# Fitting a nanobody to a Peribacillus HTH domain-containing protein

A phenylalanine on one helix of the target, an HTH domain-containing protein from Peribacillus, offers its aromatic ring to the starting nanobody's CDR2. Nearby, CDR1 and CDR3 meet a target loop.

Target sequence: MGLLVIGIPSTDANERVSAITQALNNEFGIPVETISLFSNLESEDIKKFMKENDSLSIEKRYKLAVTVLFLHYICK

Starting nanobody: QVQLVETGGGLVQPGGSLRLSCTASGFTIKGYVVTWYRQAPGKQRELVAVIINSGGLTNYTDSVRGRFTISRDNTKNMVYLQMNSLKPEDTAVYYCNVSNFDSWGQGTQVTVSS

Predicted complex (target, then binder):
């Protein structure tokens, strides 16, 4: 019953990815268009995700997560 | 306050090359994310190239990948855009910008025409 839900991202994980994405944009001055280039996601999808943390498919959330974690690491 | 000045534009034949320069004054460009944009007549400004850190992490929009190279010289407080294999479609005013600064220079005109 609930055992087949393995791998669905938690709400907390989505909120963390959104917070890092917003920090890159607001604190480190990285345009959403740059995040788009590195993640191969549409800028509008990224903007929507920052407003609605469950608006991306699992595949797209993974791409965004890896991208923003990497960019955040090198910007520190 | 802070200022970015673009130079190096001009008229060039298809297949030619130009090197644009972005000179920062009022601040040290080292460590900033610097982006080249371009705007053709009647079109919206579009991202061309970005350089993220002092080590030169870069990326490009698909239409210029392999032809354009963004680079940084922190000792001169400058960022460059080397443009090779230019096409008429590259005709635009080119701007450099730093995302934390909400000001734009005058840009530099690039015209690719036979």

All structures and effects here come from comparing computer-predicted interfaces, not from measurement. Numbering is sequential along each chain and follows no antibody scheme. Mutations are always in the binder, and each is made on the working design, the best so far.

## 1. N100S

Binder Asn100 in CDR3 hydrogen-bonds to the backbone of target Gly29. What does N100S do?

Predicted binding is about the same, so the starting design stays. Serine makes no lasting contact, suggesting that this hydrogen bond contributes little.

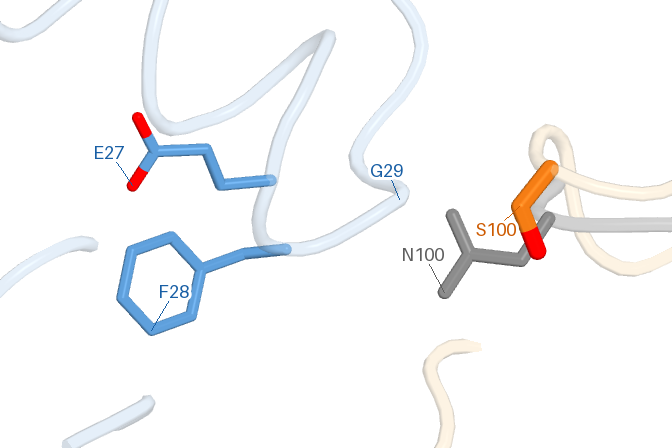
N100S is shown with the old side chain gray, the new one orange, and target Glu27, Phe28 and Gly29 blue. Only one of the repeated predictions is pictured each time, with dashes for its possible hydrogen bonds; the discussion ignores those that don't recur across predictions.

## 2. T58S

Binder Thr58 in CDR2 only grazes target Phe38. How does T58S fare?

Predicted binding hardly changes. Serine grazes the same ring, so threonine's methyl group seems unimportant.

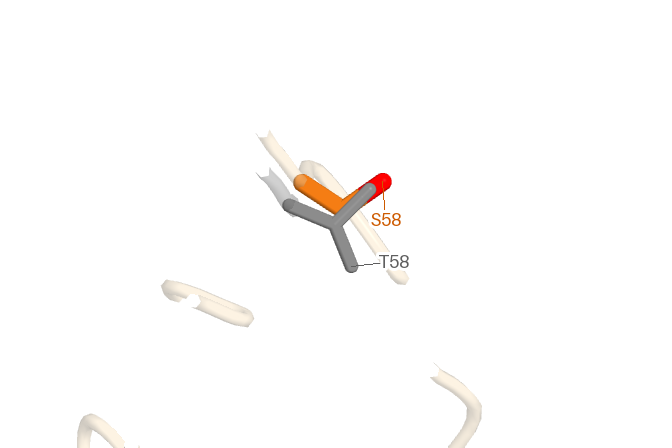
T58S is shown, with no target residue close enough to draw.

## 3. V33T

Binder Val33 in CDR1 rests against target Ile30. What follows from V33T?

The candidate is predicted to bind far more tightly and becomes the working design. Threonine keeps that contact, while binder Ser99 stops packing against target Gly29. The contacts do not explain the gain, though a hydroxyl may suit the loop's polar backbone better than a methyl does.

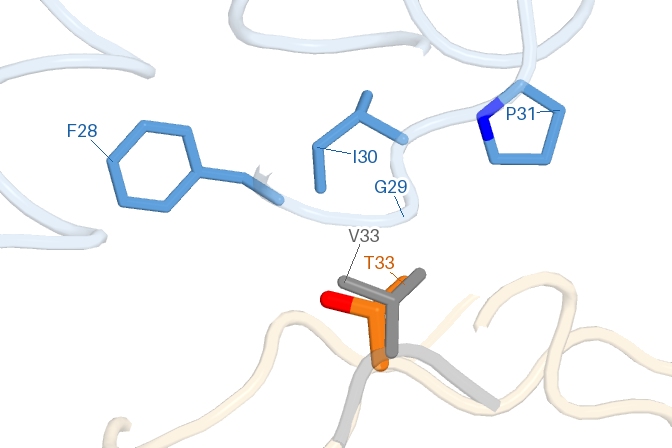
V33T is shown beside target Phe28, Gly29, Ile30 and Pro31.

## 4. L57Y/S99G

Binder Leu57 in CDR2 lies against target Phe38 and Phe70, and binder Ser99 in CDR3 hydrogen-bonds to the backbone of target Gly29. What does L57Y/S99G do?

It is predicted to bind far worse. No reliable pose emerges, and this pair alone cannot show whether the added ring or the lost hydroxyl is responsible.

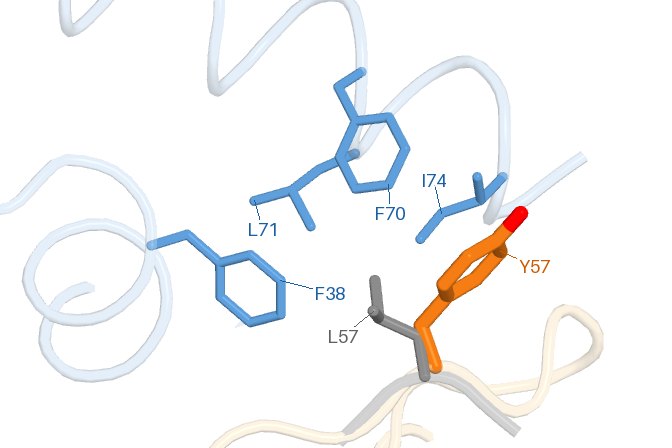
L57Y is shown with target Phe38, Phe70, Leu71 and Ile74.

## 5. L57Y

What if L57Y alone replaces the leucine touching target Phe38 and Phe70?

This is predicted to impair binding greatly, again leaving the pose uncertain. Tyrosine is enough to cause a large loss, perhaps because CDR2 as it stands cannot accommodate the ring.

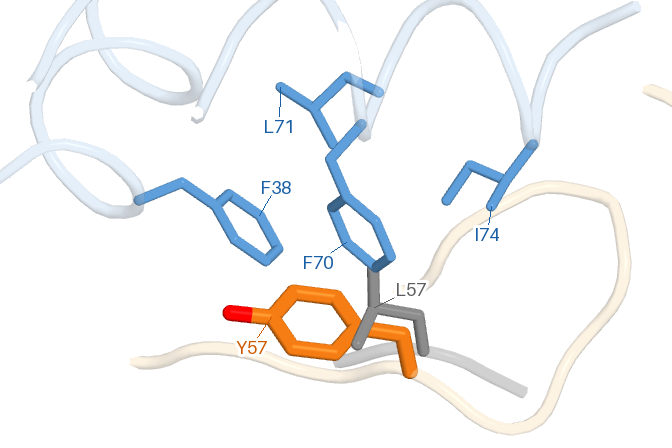
L57Y is laid onto the earlier design's pose beside target Phe38, Phe70, Leu71 and Ile74.

## 6. N59I/S99N

Binder Asn59 in CDR2 contacts target Leu37 and Phe38, while binder Ser99 bonds to target Gly29. How does N59I/S99N fare?

It is predicted to bind much more weakly, with no dependable pose. Isoleucine's branching might crowd the helix, or asparagine might fit the loop poorly; the effects cannot be separated.

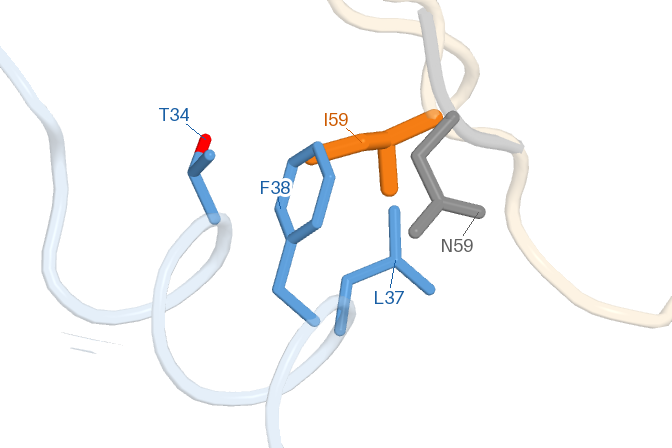
N59I is laid onto the earlier design's pose beside target Thr34, Leu37 and Phe38.

## 7. S99P/N100D

Binder Ser99 bonds to target Gly29, and binder Asn100 now just brushes target Glu27, Phe28 and Gly29. What comes of S99P/N100D?

The candidate is predicted to bind worse. Proline packs against target Gly29 and Pro31 without the hydrogen bond, and aspartate skims Gly29. Proline's rigidity or a negative charge near target Glu27 could be the cause.

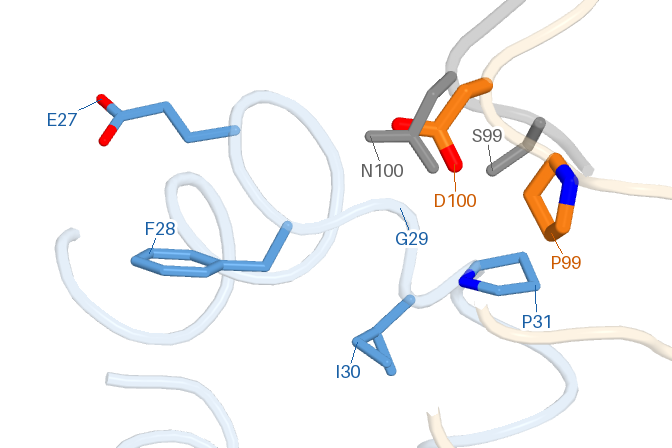
S99P/N100D is shown along target Glu27 to Pro31.

## 8. K30S

Binder Lys30 in CDR1 has no persistent target contact. Does K30S matter?

It is predicted to impair binding. Serine makes no lasting contact either, so contacts offer no explanation; lysine may act through long-range charge or loop shape.

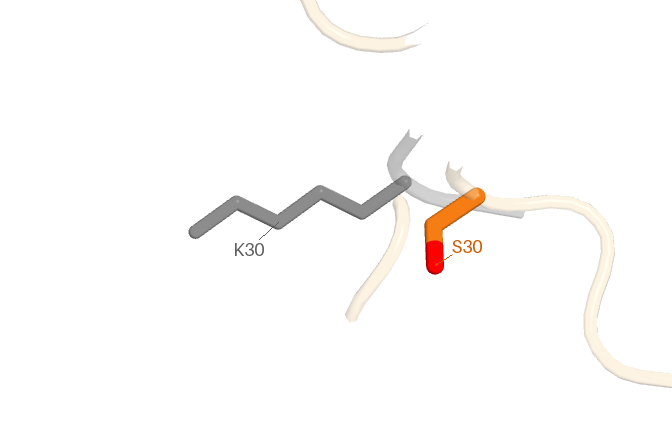
K30S is shown, with no target residue near enough to draw.

## 9. F101R

Binder Phe101 in CDR3 also lacks a stable target contact. What does F101R do?

The candidate is predicted to bind more weakly. Arginine finds no steady partner, although binder Leu47 in the framework gains contact with target Thr34. The ring may have supported CDR3's shape.

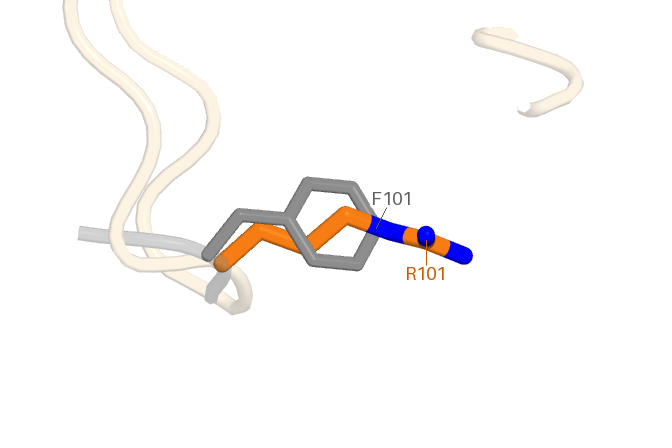
F101R is shown, with no target residue within drawing range.

## 10. I52L/N53T

In CDR2, binder Ile52 touches target Phe38, and binder Asn53 packs against target Cys75 and hydrogen-bonds to its backbone. What follows from I52L/N53T?

The pair is predicted to bind far worse and yields no trustworthy pose. Both mutations move a side-chain branch point, and either could disturb a close fit.

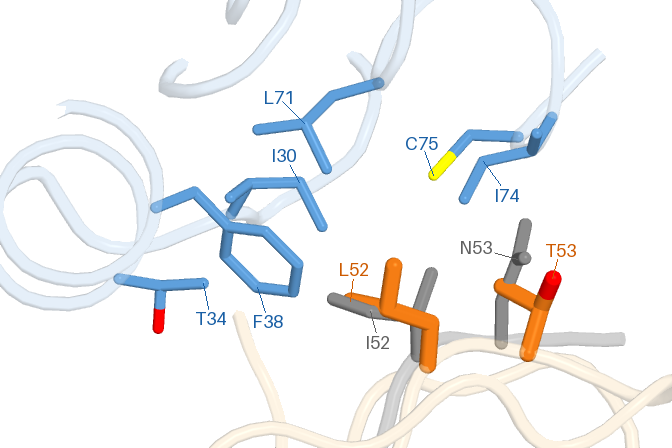
I52L/N53T is shown with target residues including Phe38, Ile74 and Cys75.

## 11. K30E/N100G

Binder Lys30 has no lasting contact, and binder Asn100 skims target Glu27 to Gly29. How does K30E/N100G fare?

It is predicted to impair binding severely. Glutamate finds no steady partner, glycine grazes target Gly29, and binder Ser99 regains packing there. Charge reversal would be consistent with K30S, but glycine's flexibility could also contribute.

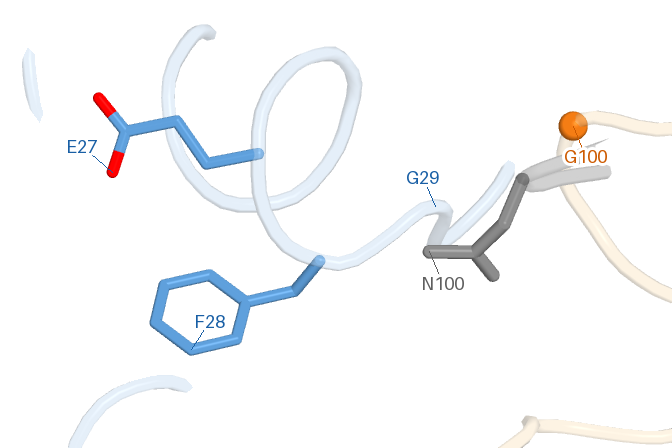
N100G is shown beside target Glu27, Phe28 and Gly29.

## 12. I52F/T58S

Binder Ile52 presses on target Phe38, which binder Thr58 only brushes. What does I52F/T58S do?

The candidate is predicted to bind much more weakly and cannot be placed reliably. Since T58S was neutral in the starting design, the bulky phenylalanine is the likelier cause.

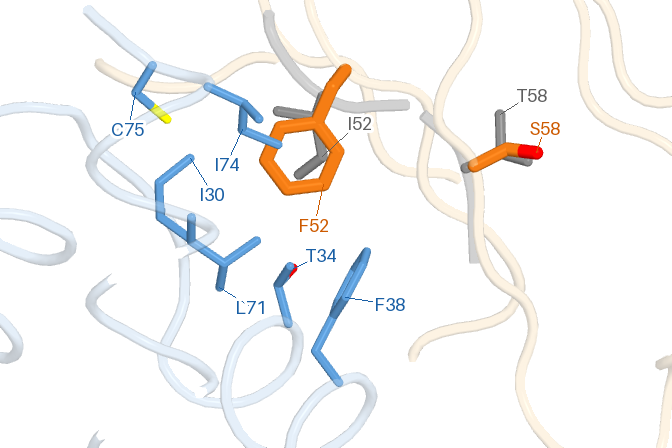
I52F/T58S is shown with target residues including Thr34, Phe38 and Ile74.

## 13. S99G

Binder Ser99 hydrogen-bonds to the backbone of target Gly29. What happens with S99G alone?

Predicted binding is essentially unchanged, and serine stays. Glycine only grazes target Gly29, but binder Asn100 bonds to the backbone of target Glu27 and binder Leu47 meets target Thr34, possibly compensating.

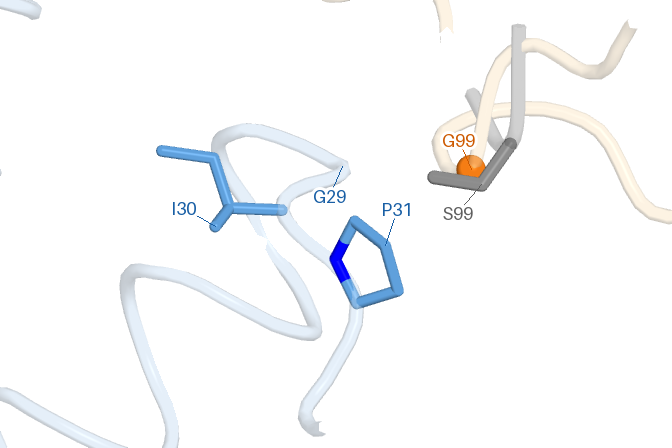
S99G is shown beside target Gly29, Ile30 and Pro31.

## 14. T33V/N100G

Binder Thr33 rests on target Ile30, and binder Asn100 lightly touches target Glu27 to Gly29. What comes of T33V/N100G?

It is predicted to bind far worse, with no reliable pose. Undoing V33T probably costs much, though N100G may share the blame.

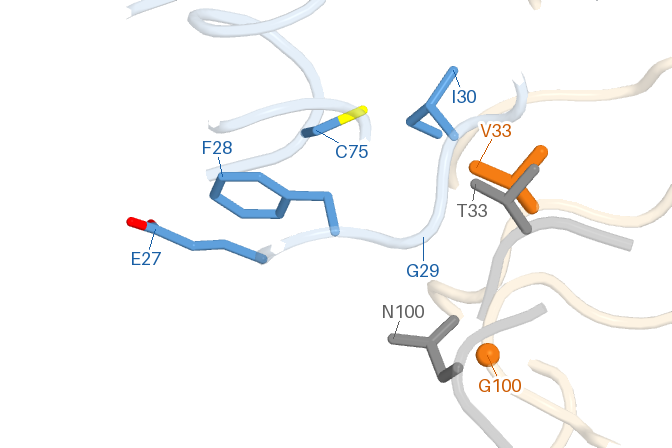
T33V/N100G is shown with target Glu27 to Ile30 and Cys75.

## 15. N53G/L57Y

Binder Asn53 bonds to and packs against target Cys75, while binder Leu57 contacts target Phe38 and Phe70. How does N53G/L57Y fare?

The pair is predicted to bind better and joins Thr33 in the working design. Tyrosine packs against target Phe38, Phe70 and Ile74, and glycine skims target Ile74 to Lys76. Binder Ser54 gains a hydrogen bond to the backbone of target Lys76, while binder Ile52 and Leu47 gain contacts with target Cys75 and Thr34, respectively.

Since L57Y alone is strongly unfavorable, glycine probably lets CDR2 settle in a way that accommodates the ring. N53G is not tested alone, so its separate contribution is unknown.

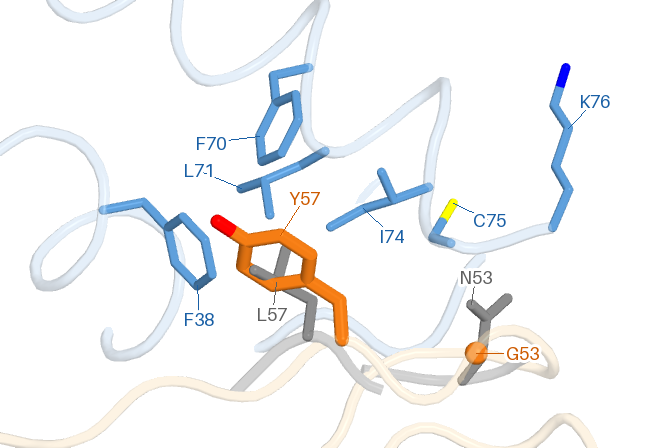
N53G/L57Y is shown with target Phe38, Phe70, Leu71, Ile74, Cys75 and Lys76.

## 16. Y57V

Binder Tyr57 lies across target Phe38, Phe70 and Ile74. What does Y57V do?

It is predicted to bind far more weakly. Valine retains target Phe38 and Ile74 but loses Phe70, suggesting that it is too small to cover this hydrophobic patch well.

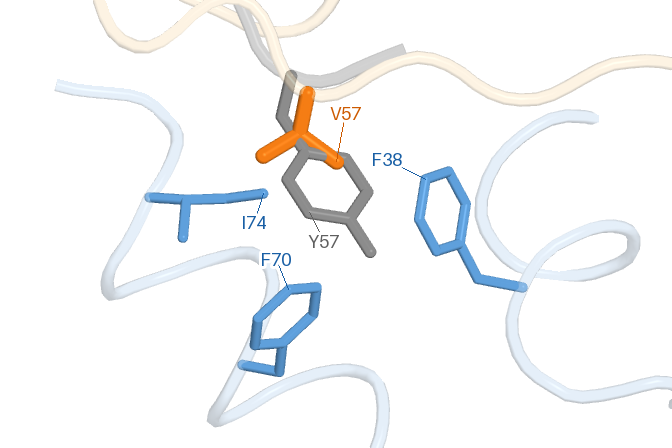
Y57V is shown beside target Phe38, Phe70 and Ile74.

## 17. G53S/Y57G

Binder Gly53 brushes target Ile74 to Lys76, and binder Tyr57 covers target Phe38, Phe70 and Ile74. What follows from G53S/Y57G?

This is predicted to impair binding greatly, leaving no credible pose. Losing the ring is a likely cause, and serine may also restrict the loop.

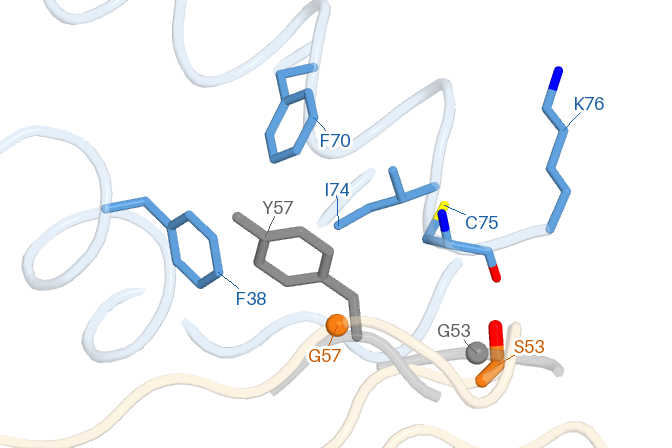
G53S/Y57G is laid onto the earlier design's pose beside target Phe38, Phe70 and Ile74 to Lys76.

## 18. T33V/Y57V

Binder Thr33 contacts target Ile30, and binder Tyr57 contacts target Phe38, Phe70 and Ile74. How does T33V/Y57V fare?

It is predicted to bind much worse. The valines keep these partners, and binder Ser99 gains packing against target Gly29 and Pro31, but binder Leu47, Ile52 and Ser54 lose the contacts gained in candidate 15. Touching the same residues apparently does not ensure an equally good fit.

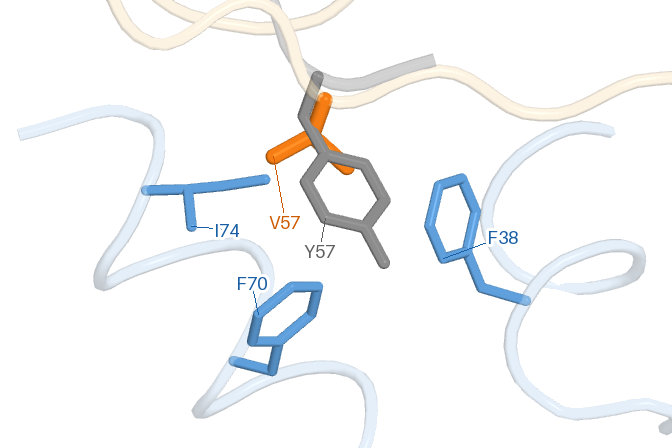
Y57V is shown with target Phe38, Phe70 and Ile74.

## What the target wants

The best design overall is candidate 15, carrying V33T/N53G/L57Y. It is predicted to bind far better than the start, with moderate confidence in its modelled interface.

Final nanobody: QVQLVETGGGLVQPGGSLRLSCTASGFTIKGYTVTWYRQAPGKQRELVAVIIGSGGYTNYTDSVRGRFTISRDNTKNMVYLQMNSLKPEDTAVYYCNVSNFDSWGQGTQVTVSS

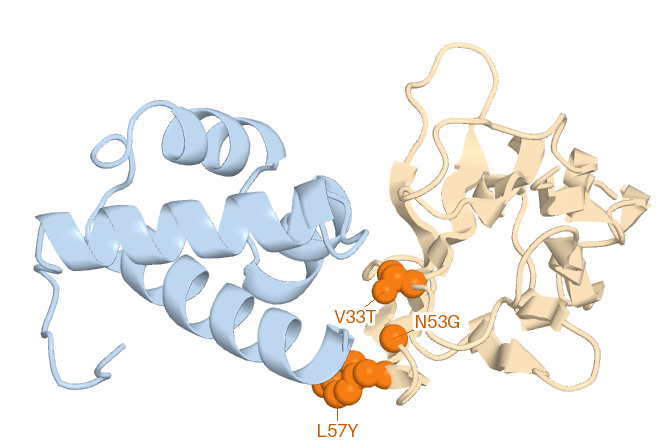
The final complex shows the target in pale blue and the binder in pale orange, with side chains changed from the start as orange spheres.

The predictions favor a CDR2 that covers the hydrophobic patch of target Phe38, Phe70 and Ile74, using binder Ile52 and Tyr57, with the tyrosine accompanied by Gly53. They also favor small, polar Thr33 on the binder against target Ile30. Binder Leu47, Val50 and Asn59 line the helix bearing target Phe38, while binder Ser54 and Ser99 bond to target backbone. Binder positions 58, 99 and 100 each tolerate a smaller residue in the setting tested.

In the binder, the predictions argue against valine at 33 or 57, tyrosine at 57 while Asn53 remains, and, less certainly, reshaping Ile52 or Asn59. They also favor keeping Lys30 and Phe101, even though neither holds a steady contact with the target.